# Minibinder variants against a Pseudomonas YbjN domain-containing protein

The target is a YbjN domain-containing protein from Pseudomonas.

Target sequence: MAGLLEIVFEDVTQEVVLPFLERVVSDAESVVSAECSEDFLVWKNGQMQLDAISVAIEFDEDLSVLVNVQGLRFMGVIVESALIRVVKYQGKFDLDVSFDERDFGLCGVDAVSALFAYSKEVAKEIEFVSCYFGMESASDEATRFFTNDVLGPLK

Starting minibinder: MKKLPFPLPKSVAKMILRDAFLWRATPVDAEVEDVGDRRTYEARFDNGRVLVVSLSKAQAEAELQ

The two are predicted to dock like this:
Amino acid sequence: MAGLLEIVFEDVTQEVVLPFLERVVSDAESVVSAECSEDFLVWKNGQMQLDAISVAIEFDEDLSVLVNVQGLRFMGVIVESALIRVVKYQGKFDLDVSFDERDFGLCGVDAVSALFAYSKEVAKEIEFVSCYFGMESASDEATRFFTNDVLGPLK
Amino acid sequence: MKKLPFPLPKSVAKMILRDAFLWRATPVDAEVEDVGDRRTYEARFDNGRVLVVSLSKAQAEAELQ
């Protein structure tokens, strides 16, 4: 049965959001679309509008920004497409990257090991980040392959 | 986002927020049920979609702080 996997950088502060988004997008072959739950024009003329996203994340309400990418690389593992979500909730941000679990079979590499390594590389840029990776919904601790540096419970 | 009839663990509230936008839908009701040591939240949206989030009771209670 196919489903989604997701890696989440939890409760990051506002100033981290754009640098992180730019970092993850730079690891992708292309950005396909972007949308915002509030009336901010984050996608214009086939291009993601970083200045609009900057204004949106300063907005005083909860919101979501969705960025669809193709060809996202995790330390040598490439997933065909991924959804990047920026979720503002009560003044803090979750940075979520989700993709189809069937992409594991395309690379022949243990994706758990690749995402674990990726999270450590990203953590060099984002201090004091709680990060977890698991099967949707990875907010449930029981569905995780890792939380921070702790592997499991799923293997 | 419409207010729901009881407070939600932080992780459940966040999932409702992100899925409301992904689904272009508004949450209209929610339920909670305990089965064993699991607490399961079920949110119904105005387009008929249902979000189900299961947490351990311990995690759910810790997040309600």

All structures and outcomes here are computed predictions, untested by experiment.

## 1. Leu17→Ile/Leu22→Glu

Both mutations lie in the binder's first helix. Leu17 rests against target Asp62, Val87 and Tyr89, while Leu22 only grazes target Leu66 and Arg85.

The pair is predicted to boost binding, and this variant becomes the parent. Ile17 keeps the old contacts and adds target Leu63. Glu22 settles against target Leu66 and forms a salt bridge with Arg85, and binder Lys10 gains one with target Glu10. Better charge pairing and a snugger fit may both contribute.

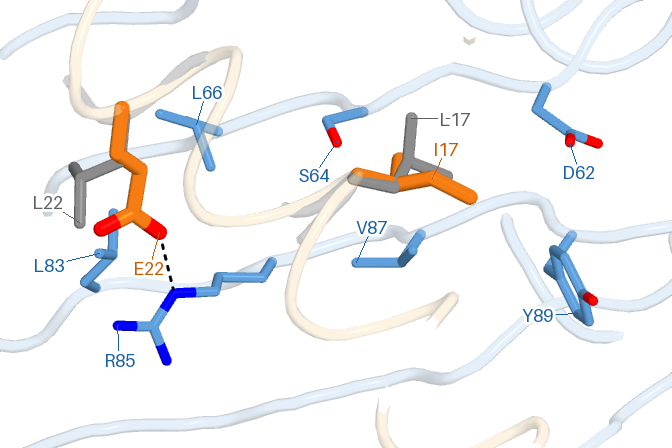
Leu17→Ile/Leu22→Glu, with old side chains in gray, new ones in orange, and target residues including Asp62, Leu66, Arg85 and Tyr89 in blue. Here and below, any dashes link polar atoms that lie close in one sampled model; the text follows the consensus of the predictions, so the two can differ.

## 2. Arg38→Ser/Gln59→Met

Arg38, in the binder's second strand, forms a salt bridge with target Asp140. Gln59, in its second helix, lies against target Glu141 and hydrogen-bonds to the backbone of Ser139 and Glu141.

Predicted affinity falls, so the parent stays. Ser38 makes no lasting contact, and Met59 only touches target Glu141. Binder Leu55 also loses target Asp140, and binder Lys10 its bridge to Glu10. Removing polar links to the acidic target loop probably loosens this edge of the interface.

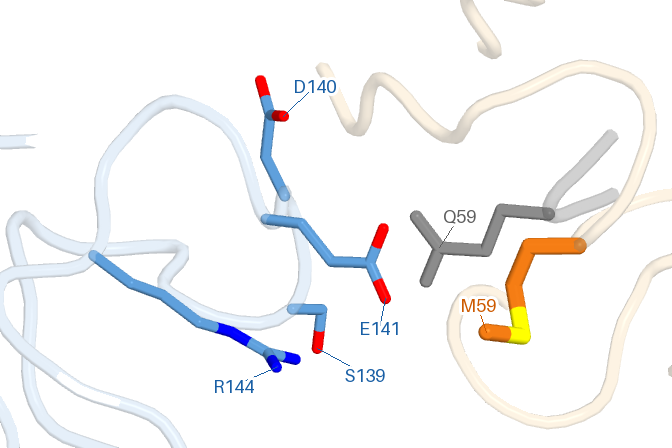
Gln59→Met beside target Ser139, Asp140, Glu141 and Arg144.

## 3. Lys10→Arg/Met15→Leu

In the first helix, binder Lys10 pairs with target Glu10 and Asp11 and leans on Tyr89. Binder Met15 touches target Ser137.

This variant is predicted to bind more tightly, and both mutations are carried forward. Arg10 keeps target Tyr89 but loses both salt bridges, and Leu15 still meets target Ser137, which gains a hydrogen bond from binder Arg18. That bond may help, though the contacts do not fully explain the gain.

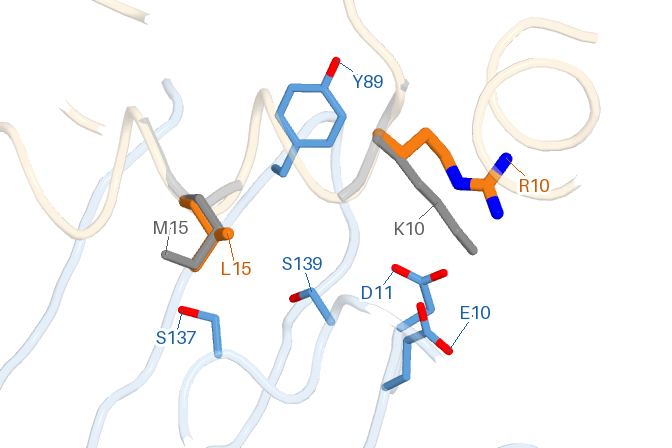
Lys10→Arg/Met15→Leu with target Glu10, Asp11, Tyr89 and Ser137.

## 4. Arg24→Tyr/Leu55→Pro

Arg24, in a binder loop, forms a salt bridge with target Glu35. Leu55, in the binder's third strand, sits against target Asp140.

Predicted binding is weaker, and the parent is kept. Tyr24 hydrogen-bonds to target Glu35, while Pro55 hardly reaches Asp140. The backbone of binder Ser54 gains a bond to that aspartate, but binder Arg18, Arg38 and Gln59 lose their links to target Ser137, Asp140 and Ser139, respectively. Proline may distort the strand, and the lost charge at position 24 could also matter.

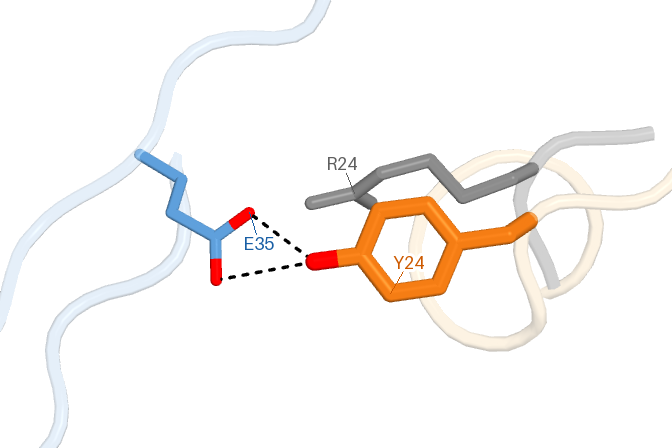
Arg24→Tyr next to target Glu35.

## 5. Arg24→Ile/Gln59→Tyr

In the parent, Arg24 pairs with target Glu35, and Gln59 bonds to the target backbone at Ser139 and Glu141.

The combination is predicted to be strongly deleterious and is dropped. Ile24 has no stable partner, and Tyr59 touches target Glu141 without either hydrogen bond. Binder Arg18 and Leu55 also lose target Ser137 and Asp140. Giving up polar anchors at two separate sites likely accounts for the large loss.

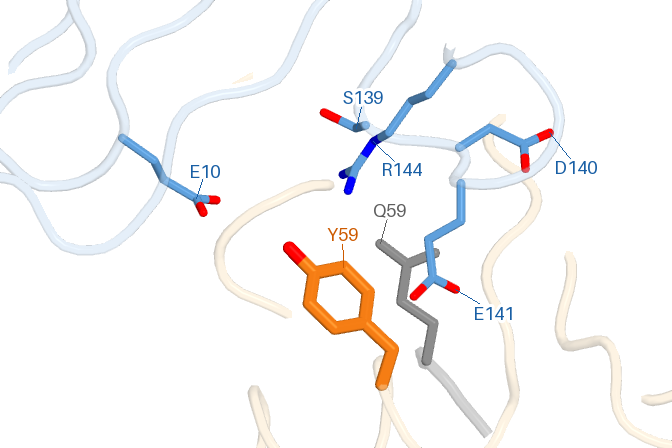
Gln59→Tyr with target residues including Ser139, Asp140, Glu141 and Arg144.

## 6. Arg18→Lys/Arg24→Tyr

Binder Arg18, in the first helix, bridges to target Glu6 and Asp96, hydrogen-bonds to Ser137, and lies against Val87 and the like-charged Arg85. Binder Arg24 pairs with target Glu35.

These mutations are predicted to diminish binding, and neither is kept. Tyr24 again hydrogen-bonds to target Glu35. Lys18 remains beside target Arg85 but loses the other contacts. This suggests that charge alone cannot replace arginine's broad guanidinium group, although Tyr24 may share the cost.

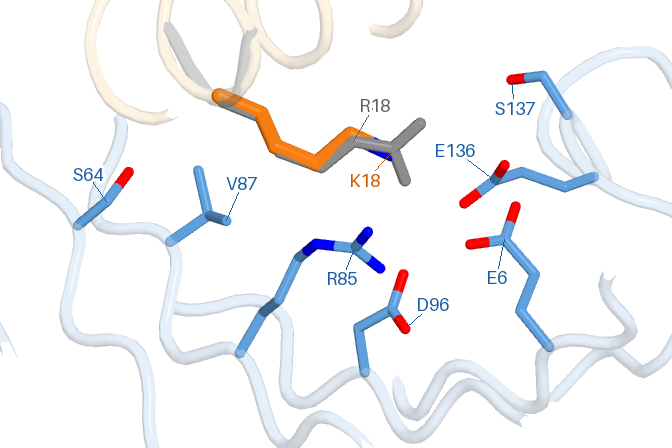
Arg18→Lys among target Glu6, Arg85, Val87, Asp96 and Ser137.

## 7. Phe21→Arg/Gln59→Lys

Phe21, in the binder's first helix, nestles among target Glu35, Cys36, Ser37, Ser64 and Leu66. Binder Gln59 holds the backbone of target Ser139 and Glu141.

Predicted affinity falls sharply, leaving the parent in place. Arg21 gains a salt bridge with target Glu35 but loses Ser64. Lys59 keeps only the bond to target Ser139 and sits near the positive Arg144. Binder Glu22 picks up target Leu83, but contacts with target Ser137 and between binder Leu55 and Asp140 disappear. Repulsion at position 59 and a poorer fit at 21 are both plausible causes.

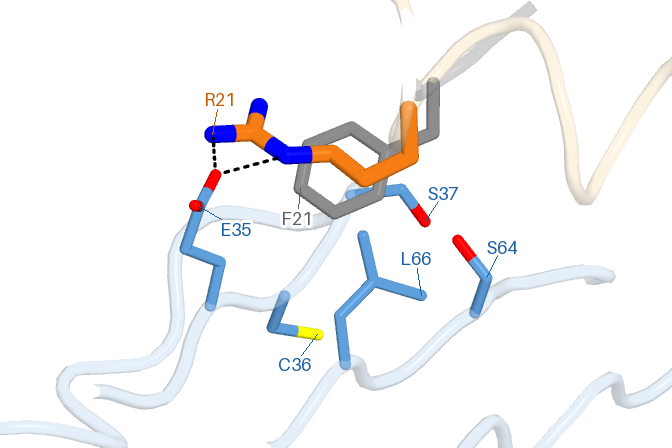
Phe21→Arg with target Glu35, Cys36, Ser37, Ser64 and Leu66.

## 8. Phe21→His/Arg44→Phe

Binder Phe21 touches target Ser37, Ser64 and their neighbors without hydrogen bonding. Arg44, in the binder's second strand, has no persistent target contact.

The change is predicted to be beneficial, and the variant becomes the parent. His21 retains the ring's contacts, adds target Val65, and hydrogen-bonds to the backbone of Ser37 and Ser64 and to the Ser64 side chain. Phe44 does not engage the target. A compact polar ring suiting this serine-lined site is the likelier explanation, though neither mutation is tested alone.

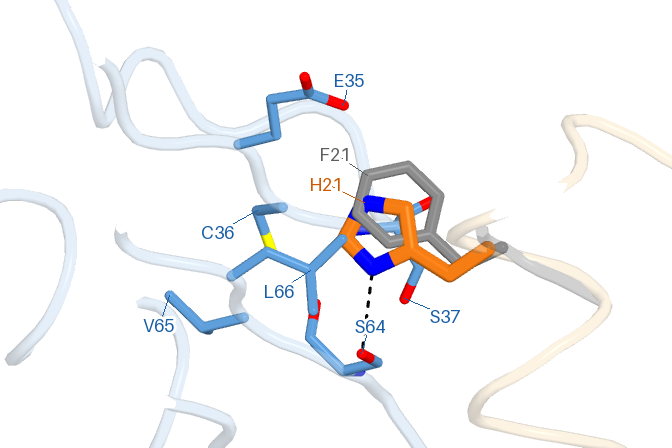
Phe21→His with target Glu35, Cys36, Ser37, Ser64, Val65 and Leu66.

## 9. Lys14→Asn/His21→Tyr

Lys14, in the binder's first helix, forms salt bridges with target Glu10, Asp11 and Asp94 and lies along Tyr89. Binder His21 hydrogen-bonds to target Ser37 and Ser64.

Predicted binding is far weaker, and the variant is set aside. The binder cannot be placed reliably, so its new contacts are unknown. Asparagine lacks the charge to match the acidic cluster, and tyrosine may be too large for the histidine site.

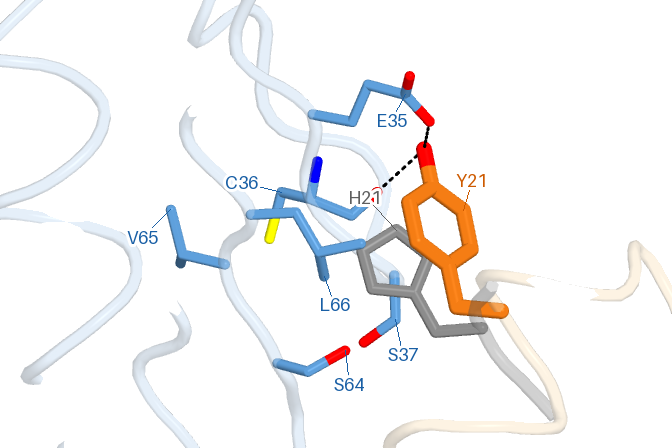
His21→Tyr with target residues including Glu35, Ser37, Ser64 and Leu66.

## 10. Ala20→Gly/Ala58→Glu

Ala20 and Ala58, in the binder's first and second helices, make no consistent contact with the target.

The mutations are predicted to be neutral, and the parent stands. Neither new residue engages the target, which probably explains the lack of effect.

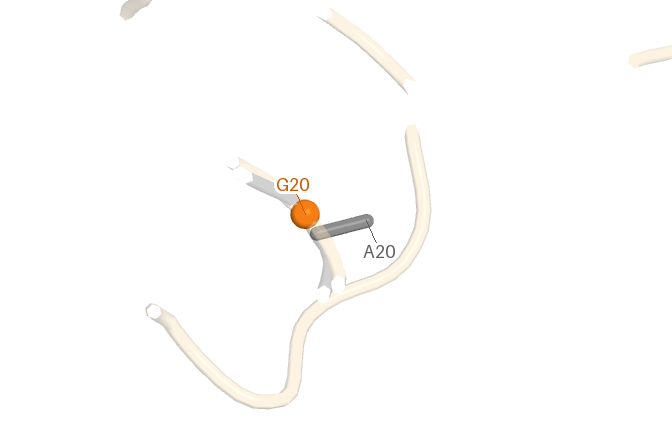
Ala20→Gly, with no target residue near enough to draw.

## 11. Val50→Ile/Ala58→Glu

Val50 lies in the binder's third strand and, like Ala58, has no regular target partner.

Predicted affinity is essentially unchanged, and neither mutation is retained. Ile50 and Glu58 also stay out of the interface, where a little extra bulk and charge seem to be tolerated.

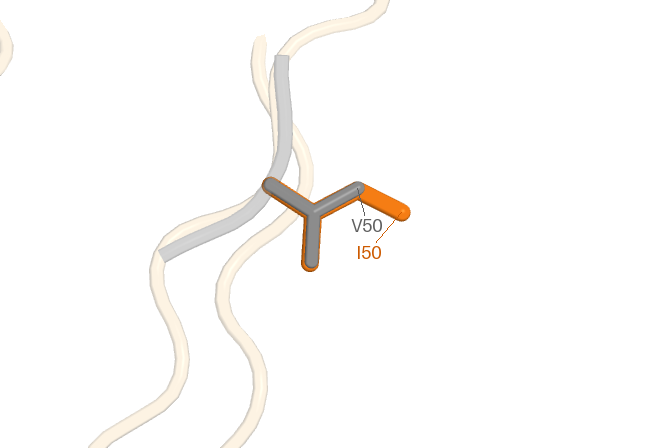
Val50→Ile, with no target residue in drawing range.

## 12. Arg18→Tyr/Leu55→Val

In the current parent, Arg18 bridges to target Glu136 as well as Glu6 and Asp96, and bonds to Ser137. Binder Leu55 touches target Asp140.

The variant is predicted to bind more weakly and is dropped. Val55 preserves its contact, but Tyr18 rests against target Ser64, Arg85 and Val87 without those polar links. Binder Arg10 gains a bridge to target Asp94 and backbone bonds to Tyr89 and Lys92, while binder Lys14 loses target Asp11 and Tyr89, and Ile17 loses target Asp62. The new contacts apparently cannot offset the lost salt bridges.

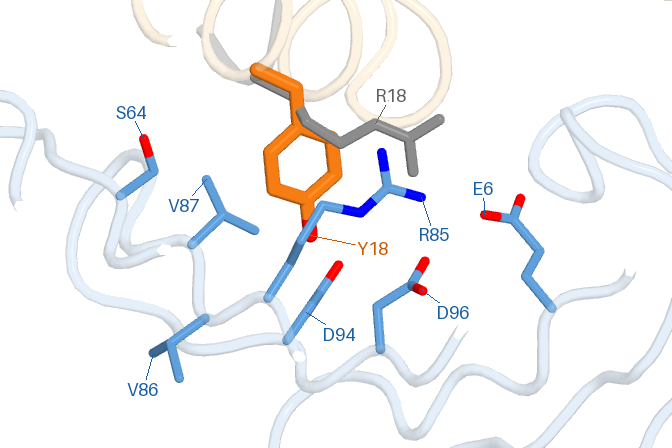
Arg18→Tyr among target Glu6, Ser64, Arg85, Val87 and Asp96.

## 13. Arg10→Asp/Lys14→Ala

Both binder residues touch target Tyr89, and Lys14 also pairs with target Glu10, Asp11 and Asp94.

This pair is predicted to diminish binding greatly, so the parent remains. No dependable binding arrangement emerges. The likely reason is electrostatic: two positive charges vanish and a negative one appears beside an acidic patch.

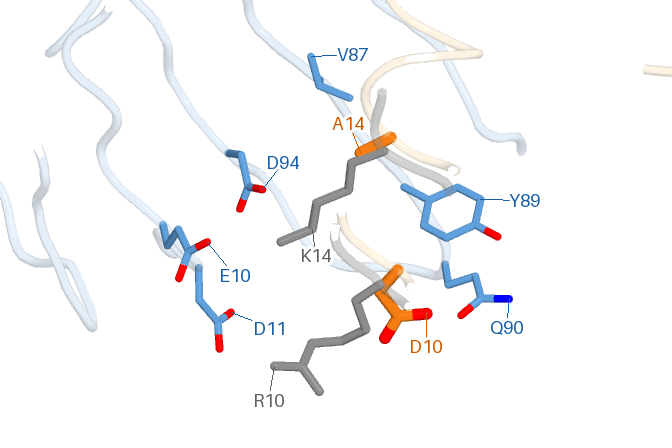
Arg10→Asp/Lys14→Ala with target Glu10, Asp11, Tyr89 and Asp94.

## 14. Arg18→Tyr/His21→Ile

Binder Arg18 engages target Glu6, Asp96 and Glu136, while binder His21 bonds to target Ser37 and Ser64.

A steep fall in predicted affinity follows, and the parent is retained. The binder shifts, placing Tyr18 against target Val87 and in a hydrogen bond with Asp94, and Ile21 against target Asp62 and Leu63. Binder Arg24 gains a bond to the target Ser37 backbone, but binder Arg10 and Ala13 leave target Tyr89, and binder Glu63 approaches the like-charged target Glu141. The replaced polar side chains probably help hold the helix in register.

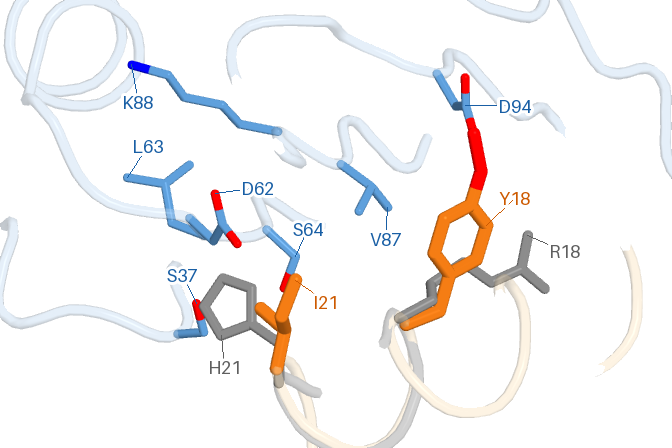
Arg18→Tyr/His21→Ile, with the old binder overlaid on the new pose, near target Asp62, Leu63, Val87 and Asp94.

## 15. Lys14→Met/Ile17→Met

Binder Lys14 pairs with target Glu10, Asp11 and Asp94. Binder Ile17 fits against target Asp62, Leu63, Val87 and Tyr89.

With both methionines, the binder is predicted to bind much more weakly, and they are discarded. Met14 touches target Val87 and Tyr89 but forms no salt bridges, and Met17 keeps only target Asp62. Binder Leu15 and His21 lose target Ser137 and Val65, respectively. Lost charge pairing and looser packing probably combine.

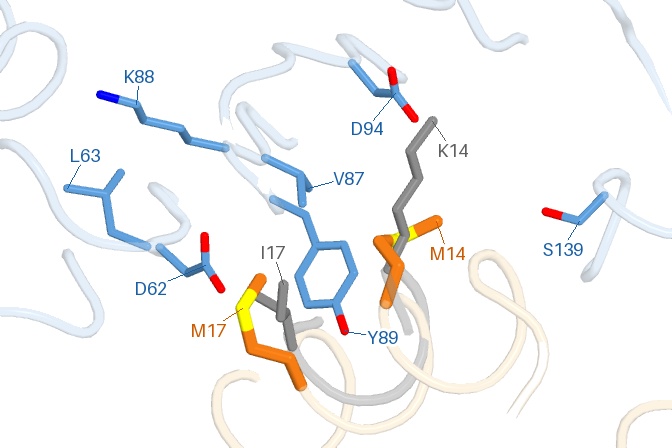
Lys14→Met/Ile17→Met with target Asp62, Leu63, Val87, Tyr89 and Asp94.

## 16. Phe6→Ile/Glu22→Leu

Phe6, in a binder loop, has no sustained target contact. Binder Glu22 touches target Leu66 and pairs with Arg85.

Predicted binding is about the same, and the parent is kept. Ile6 stays off the target, and Leu22 retains target Leu66 without the salt bridge. That bridge thus appears dispensable, hinting that Ile17 mattered more in variant 1.

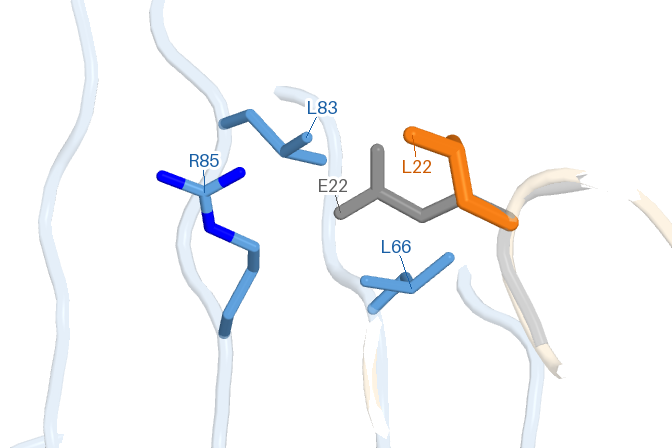
Glu22→Leu beside target Leu66, Leu83 and Arg85.

## The final design and what the predictions favor

The best design is variant 8: MKKLPFPLPRSVAKLIIRDAHEWRATPVDAEVEDVGDRRTYEAFFDNGRVLVVSLSKAQAEAELQ

It carries Lys10→Arg/Met15→Leu/Leu17→Ile/Phe21→His/Leu22→Glu/Arg44→Phe. Its predicted binding is far stronger than the starting design's, and its interface is modelled with confidence.

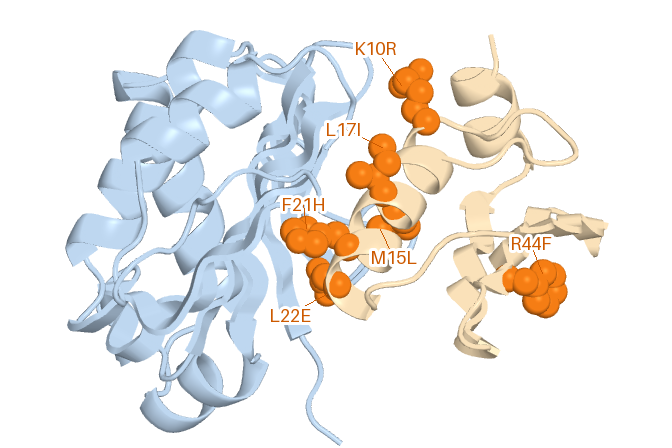
The final complex, with the target in pale blue, the binder in pale orange, and side chains that differ from the start as orange spheres.

Because the mutations come in pairs, individual roles are inferred. The predictions favor an interface carried by the binder's first helix. Position 14 suits a positive lysine facing target Glu10, Asp11 and Asp94, and position 18 an arginine reaching target Glu6, Asp96 and Glu136. Position 17 suits a branched hydrophobic isoleucine against target Leu63, Val87 and Tyr89, and position 21 a histidine bonding to target Ser37 and Ser64.

Around this helix, the predictions favor binder Arg24 opposite target Glu35, Arg38 and Leu55 at target Asp140, and Gln59 bonding to the target backbone at Ser139 and Glu141. Binder position 22 accepts glutamate or leucine, and the changes tried at 6, 20, 50 and 58 matter little. The predictions disfavor removing the charge at 14 or 24, replacing Arg18 even with lysine, putting large or purely hydrophobic residues at 21, placing proline at 55, and introducing like charges at 10 or 59.